# Reading a nanobody interface on the sulfurtransferase TusE homolog

The target, a sulfurtransferase TusE homolog: MTMEAVIANRPVEVNEQGYLLDMNQWDKEIARGIALEEGIELTDRHFEVLNYLRKEQESGTALSIRRVGKSGVVDIKEFYALFPEGPLKKASRIAGIPKPASCI

The starting nanobody: QLQLVESGGGLVQAGGSLRLSCTASGRAFSMGWFRQGPGKEREFVARILWNGVVKYYADSVKGRFTISRDNAKNTLYLQMNSLKSEDTAVYYCAADRGPAVGPLGPFDSWGKGTRVTVSS

In silico complex, binder last:
Amino acid sequence: MTMEAVIANRPVEVNEQGYLLDMNQWDKEIARGIALEEGIELTDRHFEVLNYLRKEQESGTALSIRRVGKSGVVDIKEFYALFPEGPLKKASRIAGIPKPASCI
Amino acid sequence: QLQLVESGGGLVQAGGSLRLSCTASGRAFSMGWFRQGPGKEREFVARILWNGVVKYYADSVKGRFTISRDNAKNTLYLQMNSLKSEDTAVYYCAADRGPAVGPLGPFDSWGKGTRVTVSS
């Protein structure tokens, strides 16, 4: 099911869980709006991780918390600090990429 | 849990407009509208974040309905234009004190609803 999200007066299409339907709808303002809903204020460090996730998704790489932790971009401890309580799911939504197949 | 009281429901002809209001007993992180038509499951209509920056609309109402809120009055609004018979439903106000996950909820507070009937 498709919904319209309006973030900072910009309409974008999302699914019922609030994930963007097209990665190309994404920019930093869309990311900040989604993060605000999650209670997160994005910093440059957050964007480094988000950009890594977007790059991996574009490559078709399956994402997991373990793979992110071995990436060299962020370790697992910092990943949880940046995106508390379910970091991969939160970060994927904020990054405008599909819901991860694994919650881990 | 917030107390939520809806108002503004009524009978209106197709093509007409109606404005629903919902007054909350306190501040909410997000508020939204759901509706339940005769013989149907309750469905999402619209949601708005506390600062108005993020809004969600069901595809069935986009372009026709506008959600807004007045935080000084703790009041949520739904402006419904170009009403259709399919919009006939009991409309429920919902709120959460956040942060919420996703457009559909969860919501922890619900009103008792206001009835909207759209006649042809």

Residues are numbered sequentially along each chain, not by an antibody scheme. The site combines target strands (Met3 to Ile7, Glu13 and Val14), a loop (Asn15 to Gly18) and a helix ending in the acidic Glu37 and Glu38, with Arg93 nearby. Binder Val53, Lys55 and Tyr57 form backbone hydrogen bonds with target Ala8, Val6 and Glu4, while the binder's CDR3 loop reaches target Met3, Glu16 to Gly18, and Gly39.

All structures and binding changes described here are computed, not measured. Each trial makes replacements in the baseline, the best binder so far.

## 1. Asn51 to Gly

Binder Asn51 only grazes target Leu36. What happens when its side chain is removed?

Prediction: The replacement is expected to hurt binding greatly, and the baseline stays. The variant has no reliable placement on the target. So faint a contact hardly explains this; flexible glycine may loosen the CDR2 turn leading into the binding strand.

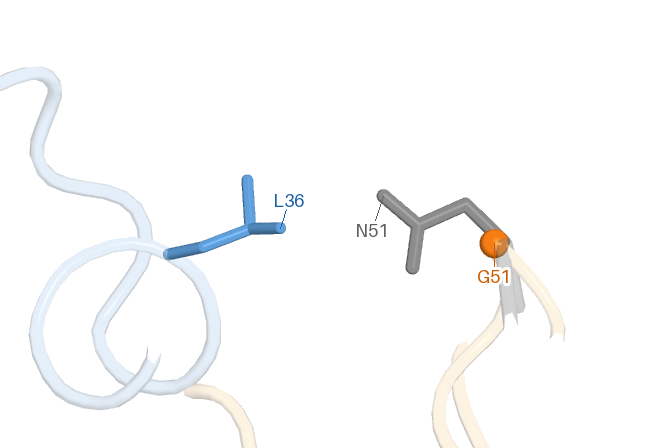
Asn51 to Gly overlaid on the baseline pose near target Leu36, with the old residue gray, the new one orange and the target blue. These views use one predicted model apiece and draw its polar contacts as dashes; the text counts only contacts that most of the models share.

## 2. Leu104 to Ile

Binder Leu104 rests against target Met3 and Glu16. Does it matter where this hydrophobic side chain branches?

Prediction: Binding is expected to stay about the same, so Leu104 remains. Isoleucine touches target Met3 but not Glu16, suggesting some latitude in side-chain shape.

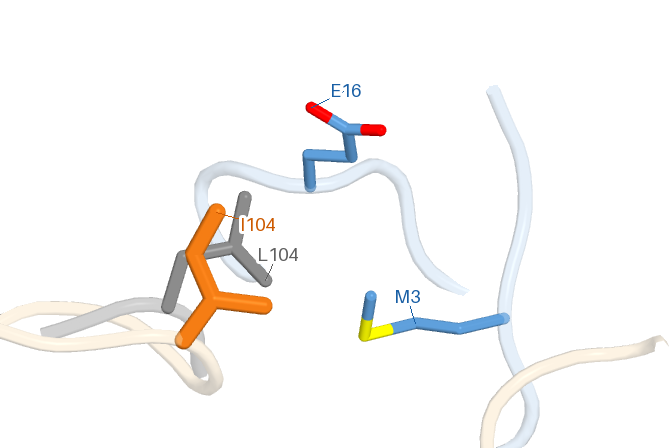
Leu104 to Ile beside target Met3 and Glu16.

## 3. Lys55 to Thr

Binder Lys55 pairs with target Val6 through a backbone hydrogen bond. How does a short, polar side chain fare here?

Prediction: Threonine is expected to hurt and is not kept. The backbone bond survives, and binder Val101 and Gly102 gain contacts with target Glu38 and Glu37. However, binder Val53 stops packing against target Ala8, and binder Pro103 leaves target Gln17 and Gly18. These losses may outweigh the gains.

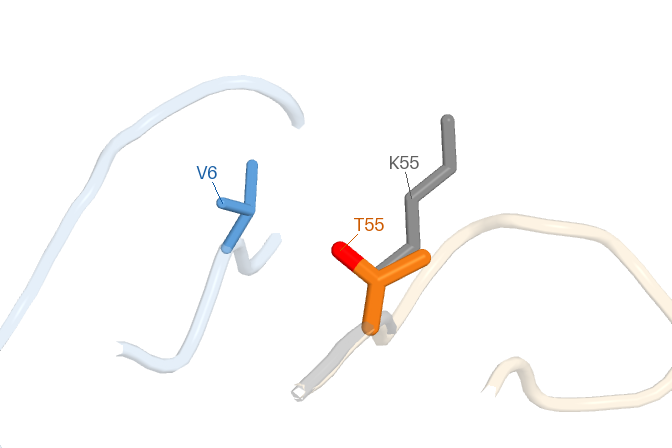
Lys55 to Thr opposite target Val6.

## 4. Val53 to Asp and Val54 to Ile

Binder Val53 touches target Ala8 and bonds to its backbone, while binder Val54 lies against target Ile7 and Gly33. What comes of adding a charge and a little bulk?

Prediction: Little change is expected, and the baseline stands. Asp53 trades its Ala8 contacts for target Leu36, which binder Leu49 releases. Ile54 meets target Ile7 and Glu37. The exchanges may roughly cancel.

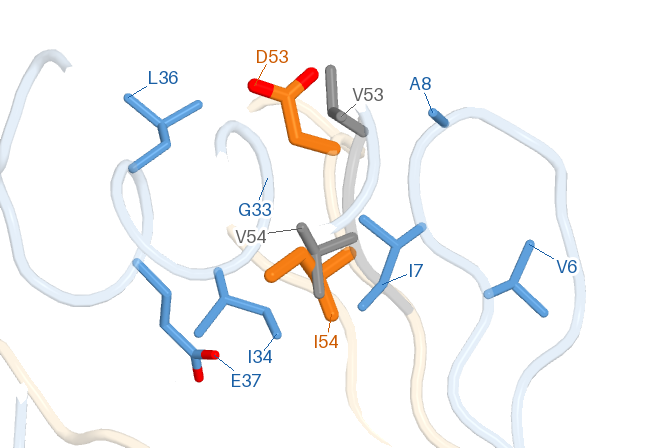
Val53 to Asp and Val54 to Ile among target Ile7, Ala8, Gly33, Leu36 and Glu37.

## 5. Pro99 to Arg

Binder Pro99, in CDR3, sits against target Gly39. What follows when its rigid ring becomes a long, positive side chain?

Prediction: This is expected to help, and Arg99 enters the baseline. The arginine makes no consistent contact itself, but binder Val101 now meets target Glu37 and Glu38, and the backbone of binder Gly102 bonds to Glu37. Binder Arg47 loses its salt bridge to that glutamate, and binder Leu49 and Val53 stop packing against target Leu36 and Ala8.

Similar loop contacts appear in trial 3, so they cannot be the whole explanation. Positive charge near the acidic helix, or release from proline's constraint, may contribute.

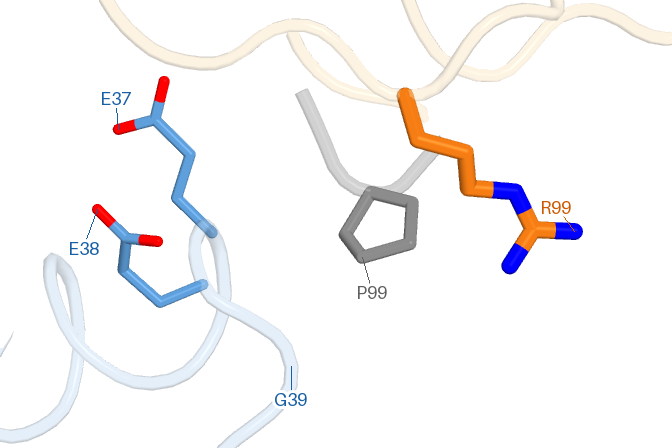
Pro99 to Arg near target Glu37, Glu38 and Gly39.

## 6. Phe29 to Tyr and Tyr56 to Arg

Binder Phe29, in CDR1, brushes target Glu37. Binder Tyr56 lies against target Ala5, Val14 and Glu37 and hydrogen-bonds to target Glu37 and Arg93. How does the site receive a hydroxyl at one position and a positive charge at the other?

Prediction: The pair is expected to hurt severely and is dropped. No dependable binding arrangement emerges. Arginine plausibly fits the tyrosine's partly hydrophobic niche poorly and repels target Arg93, though either replacement could contribute.

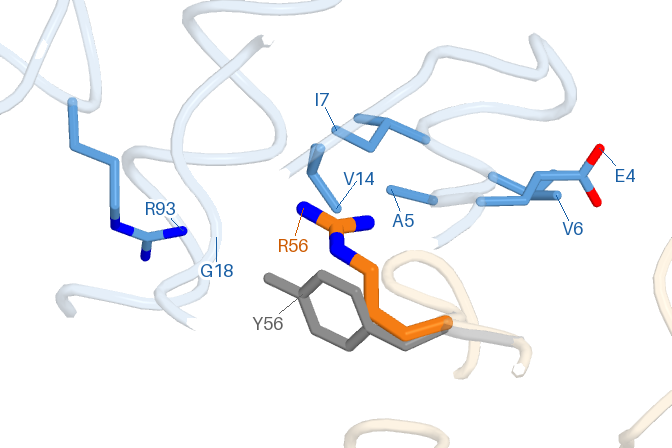
Tyr56 to Arg overlaid on the baseline pose near target Ala5, Val14 and Arg93.

## 7. Lys55 to Leu

Binder Lys55 holds target Val6 through the backbone alone. What does a hydrophobic side chain do here?

Prediction: The expected effect is neutral, and Lys55 stays. Leucine preserves the bond and adds packing against target Val6. The charge seems dispensable, so threonine's earlier cost may reflect its short shape, branched close to the backbone.

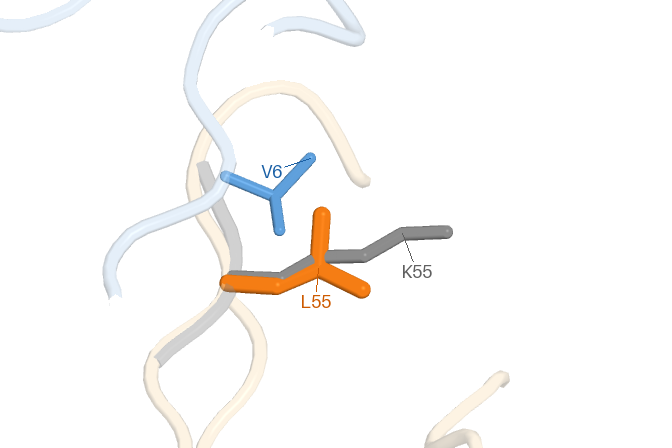
Lys55 to Leu beside target Val6.

## 8. Lys55 to Val and Tyr56 to Lys

Binder Lys55 pairs with target Val6, and binder Tyr56 spans target Ala5, Val14, Glu37 and Arg93. What if the lysine moves along one position, leaving valine behind?

Prediction: This is expected to hurt badly, leaving the baseline unchanged. The binder cannot be placed with confidence. Losing the tyrosine's ring and hydroxyl is a likely cause, but valine also shares threonine's branching at position 55.

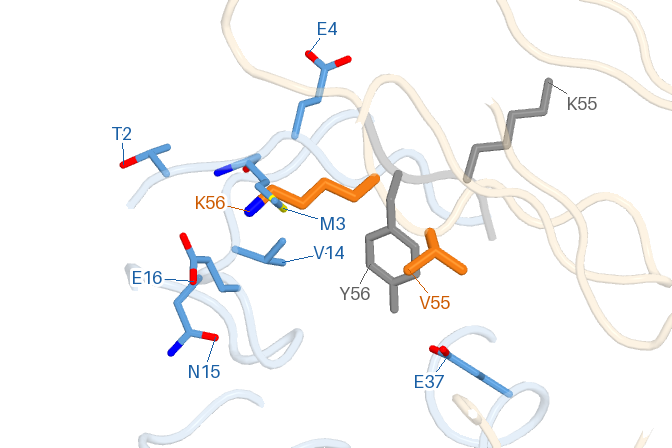
Lys55 to Val and Tyr56 to Lys overlaid on the baseline pose near target Glu4, Val14 and Glu37.

## 9. Tyr56 to Ala and Pro103 to Asn

Binder Tyr56 links the target's strands and helices, while binder Pro103 nestles against target Met3, Glu16, Gln17 and Gly18. How do a small residue and a polar one serve in their places?

Prediction: Together they are expected to hurt greatly, and neither is kept. The modelled complex is too uncertain to read. Removing two well-packed rings probably costs much of the fit, in unknown shares.

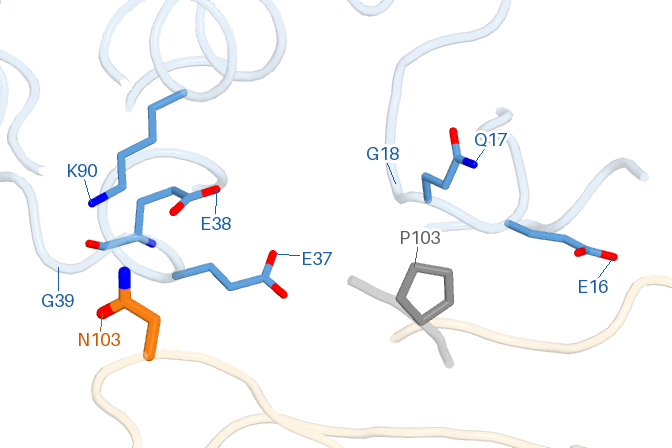
Pro103 to Asn overlaid on the baseline pose near target Glu16, Gln17 and Gly18.

## 10. Gly102 to Ser and Pro103 to Glu

The backbone of binder Gly102 bonds to target Glu37, and binder Pro103 covers target Met3 and Glu16 to Gly18. What does a more polar CDR3 tip bring?

Prediction: It is expected to hurt substantially, so the baseline holds. Ser102 makes backbone hydrogen bonds with target Tyr19 and Glu38 and touches target Lys89, with which Glu103 forms a salt bridge. Both positions lose their original contacts, and binder Leu104 leaves target Glu16. The new polar bonds apparently cannot repay the lost packing.

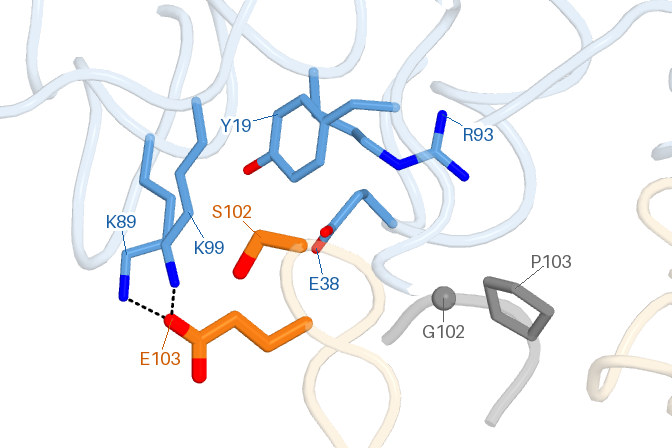
Gly102 to Ser and Pro103 to Glu near target Tyr19, Glu38 and Lys89, with the baseline overlaid on the new pose.

## 11. Tyr56 to Arg and Leu104 to Lys

Binder Tyr56 counts target Glu37 among its partners, and binder Leu104 touches target Met3 and Glu16. What is the effect of a positive charge beside each glutamate?

Prediction: The replacements are expected to hurt sharply and are discarded. No trustworthy pose results. Both original residues also touch hydrophobic groups, which suggests that matching a nearby charge is no substitute for packing.

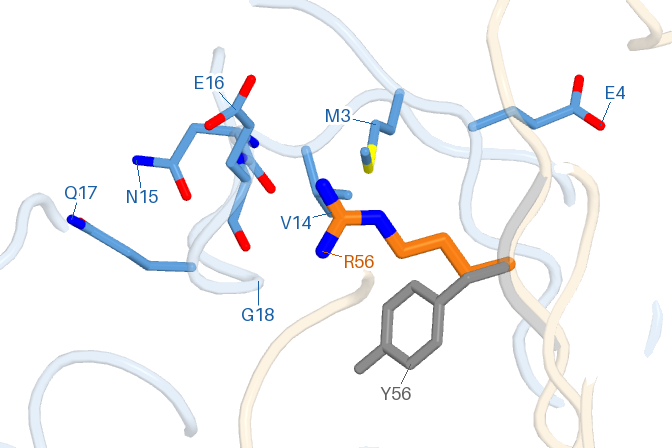
Tyr56 to Arg overlaid on the baseline pose near target Met3, Val14 and Glu16.

## 12. Val54 to Leu and Val101 to Trp

Binder Val54 contacts target Ile7 and Gly33; binder Val101 contacts target Glu37 and Glu38. What happens when both grow?

Prediction: The larger pair is expected to hurt a great deal, and both valines stay. Leu54 keeps target Ile7 and exchanges Gly33 for Glu37, while Trp101 merely skims target Gln17, Glu37 and Glu38. Tryptophan may be too bulky to settle here, although leucine's effect is not isolated.

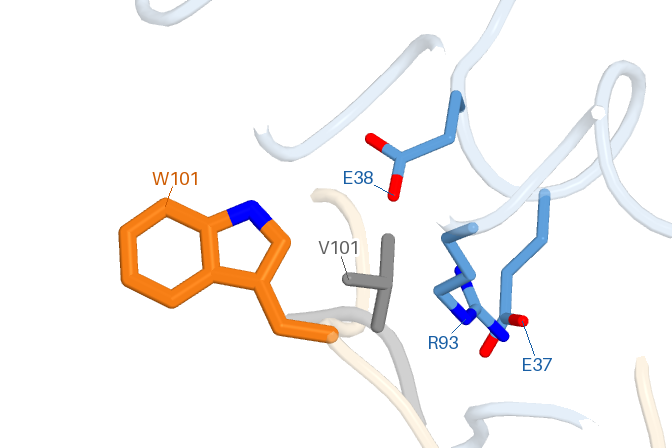
Val101 to Trp near target Glu37, Glu38 and Arg93.

## 13. Gly102 to Ala and Leu104 to Gly

Binder Gly102 bonds to target Glu37, and binder Leu104 leans on target Met3 and Glu16. How does CDR3 respond to gaining a methyl group and losing a side chain?

Prediction: This is expected to hurt heavily and is not adopted. Ala102 loses the bond and only grazes target Glu16, Gly104 makes no lasting contact, and binder Val101 leaves target Glu37. Gains elsewhere, including the restored salt bridge from binder Arg47, seem unable to offset a poorly seated loop.

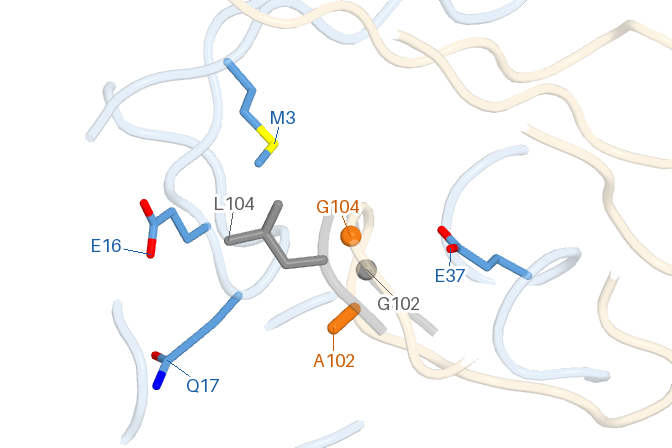
Gly102 to Ala and Leu104 to Gly near target Met3, Glu16, Gln17 and Glu37.

## 14. Val54 to Ile and Gly105 to Ala

Binder Val54 touches target Ile7 and Gly33, whereas binder Gly105, in CDR3, has no regular target partner. What does one extra carbon at each position do?

Prediction: The pair is expected to help, and both join the baseline. Ile54 retains valine's contacts and also reaches target Glu37. Ala105 still has no regular partner but might stiffen the loop. Either could account for the gain.

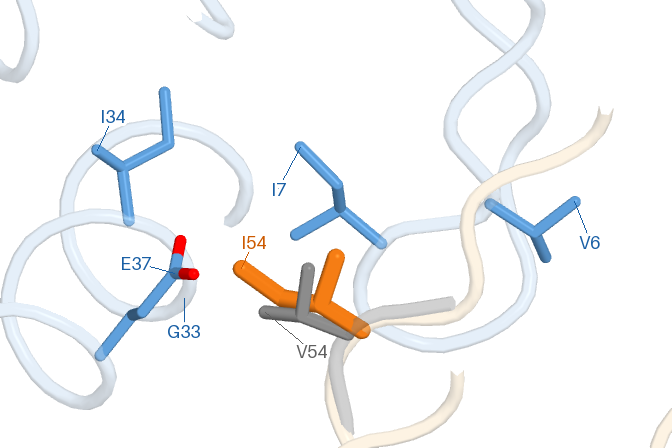
Val54 to Ile among target Ile7, Gly33 and Glu37.

## 15. Phe29 to Ile and Ile54 to Lys

Binder Phe29 lightly touches target Glu37, and binder Ile54 fits against target Ile7, Gly33 and Glu37. How do a smaller hydrophobic residue and a positive charge compare?

Prediction: They are expected to hurt severely, and the baseline is retained. The variant finds no convincing position. Burying lysine's charge beside target Ile7 could be costly, though losing the ring at binder position 29 may matter too.

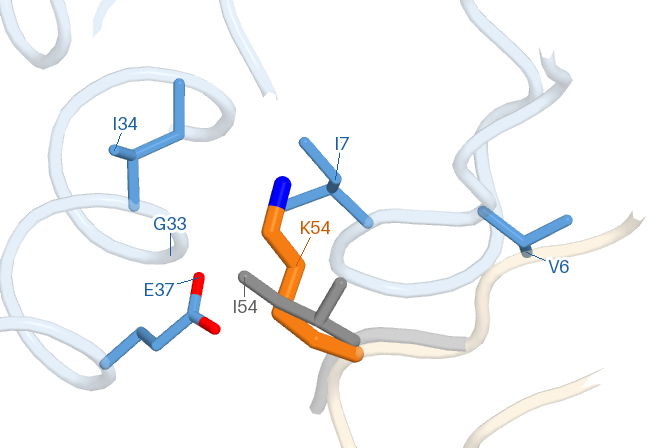
Ile54 to Lys overlaid on the baseline pose near target Ile7, Gly33 and Glu37.

## 16. Asp96 to Val and Val101 to Pro

Binder Asp96, at the base of CDR3, has no persistent target contact, while binder Val101 lies on target Glu37 and Glu38. What follows from removing a negative charge and constraining the backbone?

Prediction: These replacements are expected to help and are carried forward. Pro101 keeps both contacts, binder Phe29 settles against target Glu37, and binder Arg99 reaches target Glu38. Proline may hold a useful loop shape, and losing aspartate may ease repulsion from the acidic site; the trial does not separate them.

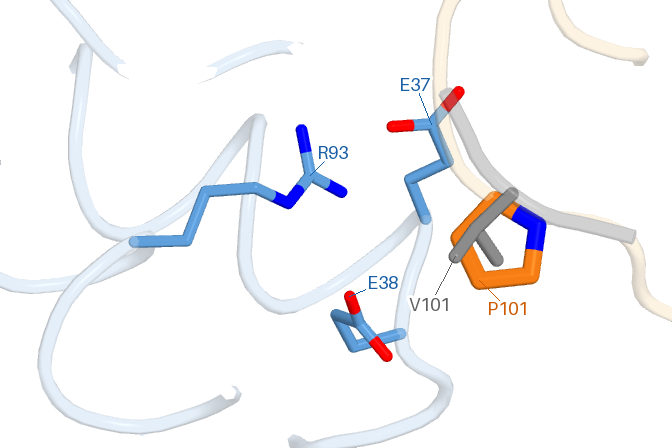
Val101 to Pro near target Glu37, Glu38 and Arg93.

## 17. Val53 to Tyr and Pro101 to Phe

Binder Val53 bonds to the backbone of target Ala8 and touches target Leu36. Binder Pro101 rests on target Glu37 and Glu38. What do two aromatic rings do here?

Prediction: The rings are expected to hurt greatly and are left out. Both preserve the old contacts, and Tyr53 adds packing with target Ala8, but binder Phe29 and Arg99 lose their packing against the glutamates. The contacts only partly explain so large an effect; bulk at position 101 may disturb the loop.

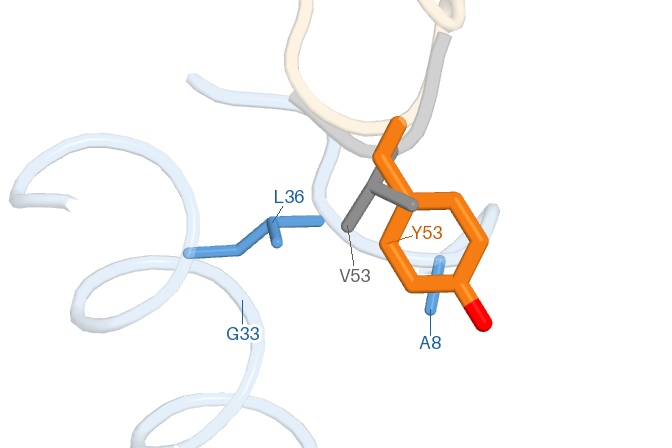
Val53 to Tyr near target Ala8, Gly33 and Leu36.

## 18. Leu104 to Ile

Binder Leu104 still touches target Met3 and Glu16. How does isoleucine fare now that the surrounding loop has changed?

Prediction: No appreciable change is expected, and leucine stays. This time isoleucine keeps target Glu16 instead of Met3. Hydrophobic bulk may matter more here than exact branching.

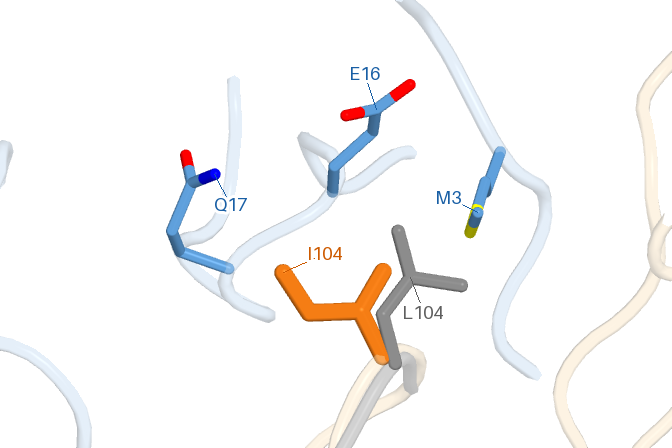
Leu104 to Ile near target Met3, Glu16 and Gln17.

## 19. Ile54 to Val

Binder Ile54 contacts target Ile7, Gly33 and Glu37. What happens if valine returns while binder Ala105 remains?

Prediction: Binding is expected to be much the same, so the baseline keeps Ile54. Valine gives up target Glu37, while binder Leu49 regains target Leu36. This hints that Ala105 contributes to the gain in trial 14, although the loop now carries other replacements.

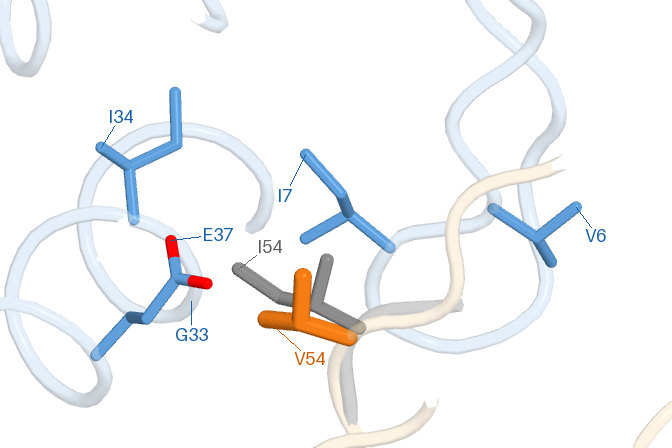
Ile54 to Val among target Ile7, Gly33 and Glu37.

## What this target wants from a binder

The best design comes from trial 16 and carries Val54 to Ile, Asp96 to Val, Pro99 to Arg, Val101 to Pro and Gly105 to Ala. It is predicted to bind far better than the starting nanobody, with a confidently modelled interface.

Its sequence: QLQLVESGGGLVQAGGSLRLSCTASGRAFSMGWFRQGPGKEREFVARILWNGVIKYYADSVKGRFTISRDNAKNTLYLQMNSLKSEDTAVYYCAAVRGRAPGPLAPFDSWGKGTRVTVSS

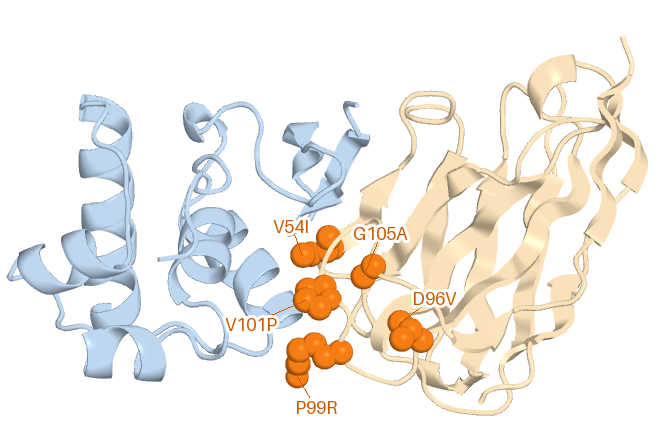
The final complex, with the target pale blue, the binder pale orange and the side chains that differ from the start as orange spheres.

The predictions favor a binder strand whose positions 53, 55 and 57 pair with the backbone of target Ala8, Val6 and Glu4. Along it, they favor valine or isoleucine at 54, lysine or leucine over threonine at 55, and tyrosine at 56, where it combines packing with hydrogen bonds to target Glu37 and Arg93. Every variant lacking Tyr56 loses a reliable pose, though each carries a second replacement. The preceding turn favors Asn51 over glycine.

In CDR3, the favored design presents Arg99, Pro101 and Gly102 to the acidic helix end, with the arginine now hydrogen-bonding to the backbone of target Leu36 and Glu37. Binder Pro103 and a leucine or isoleucine at 104 cover the patch around target Met3 and Glu16. Binder Val96 and Ala105 may support this loop indirectly.

The predictions, drawn here from paired replacements, argue against charges at binder positions 54, 56, 103 and 104, large aromatic rings at 101, a side chain at 102 and glycine at 104. They favor preserving the strand and its hydrophobic packing while adjusting the shape and charge of CDR3.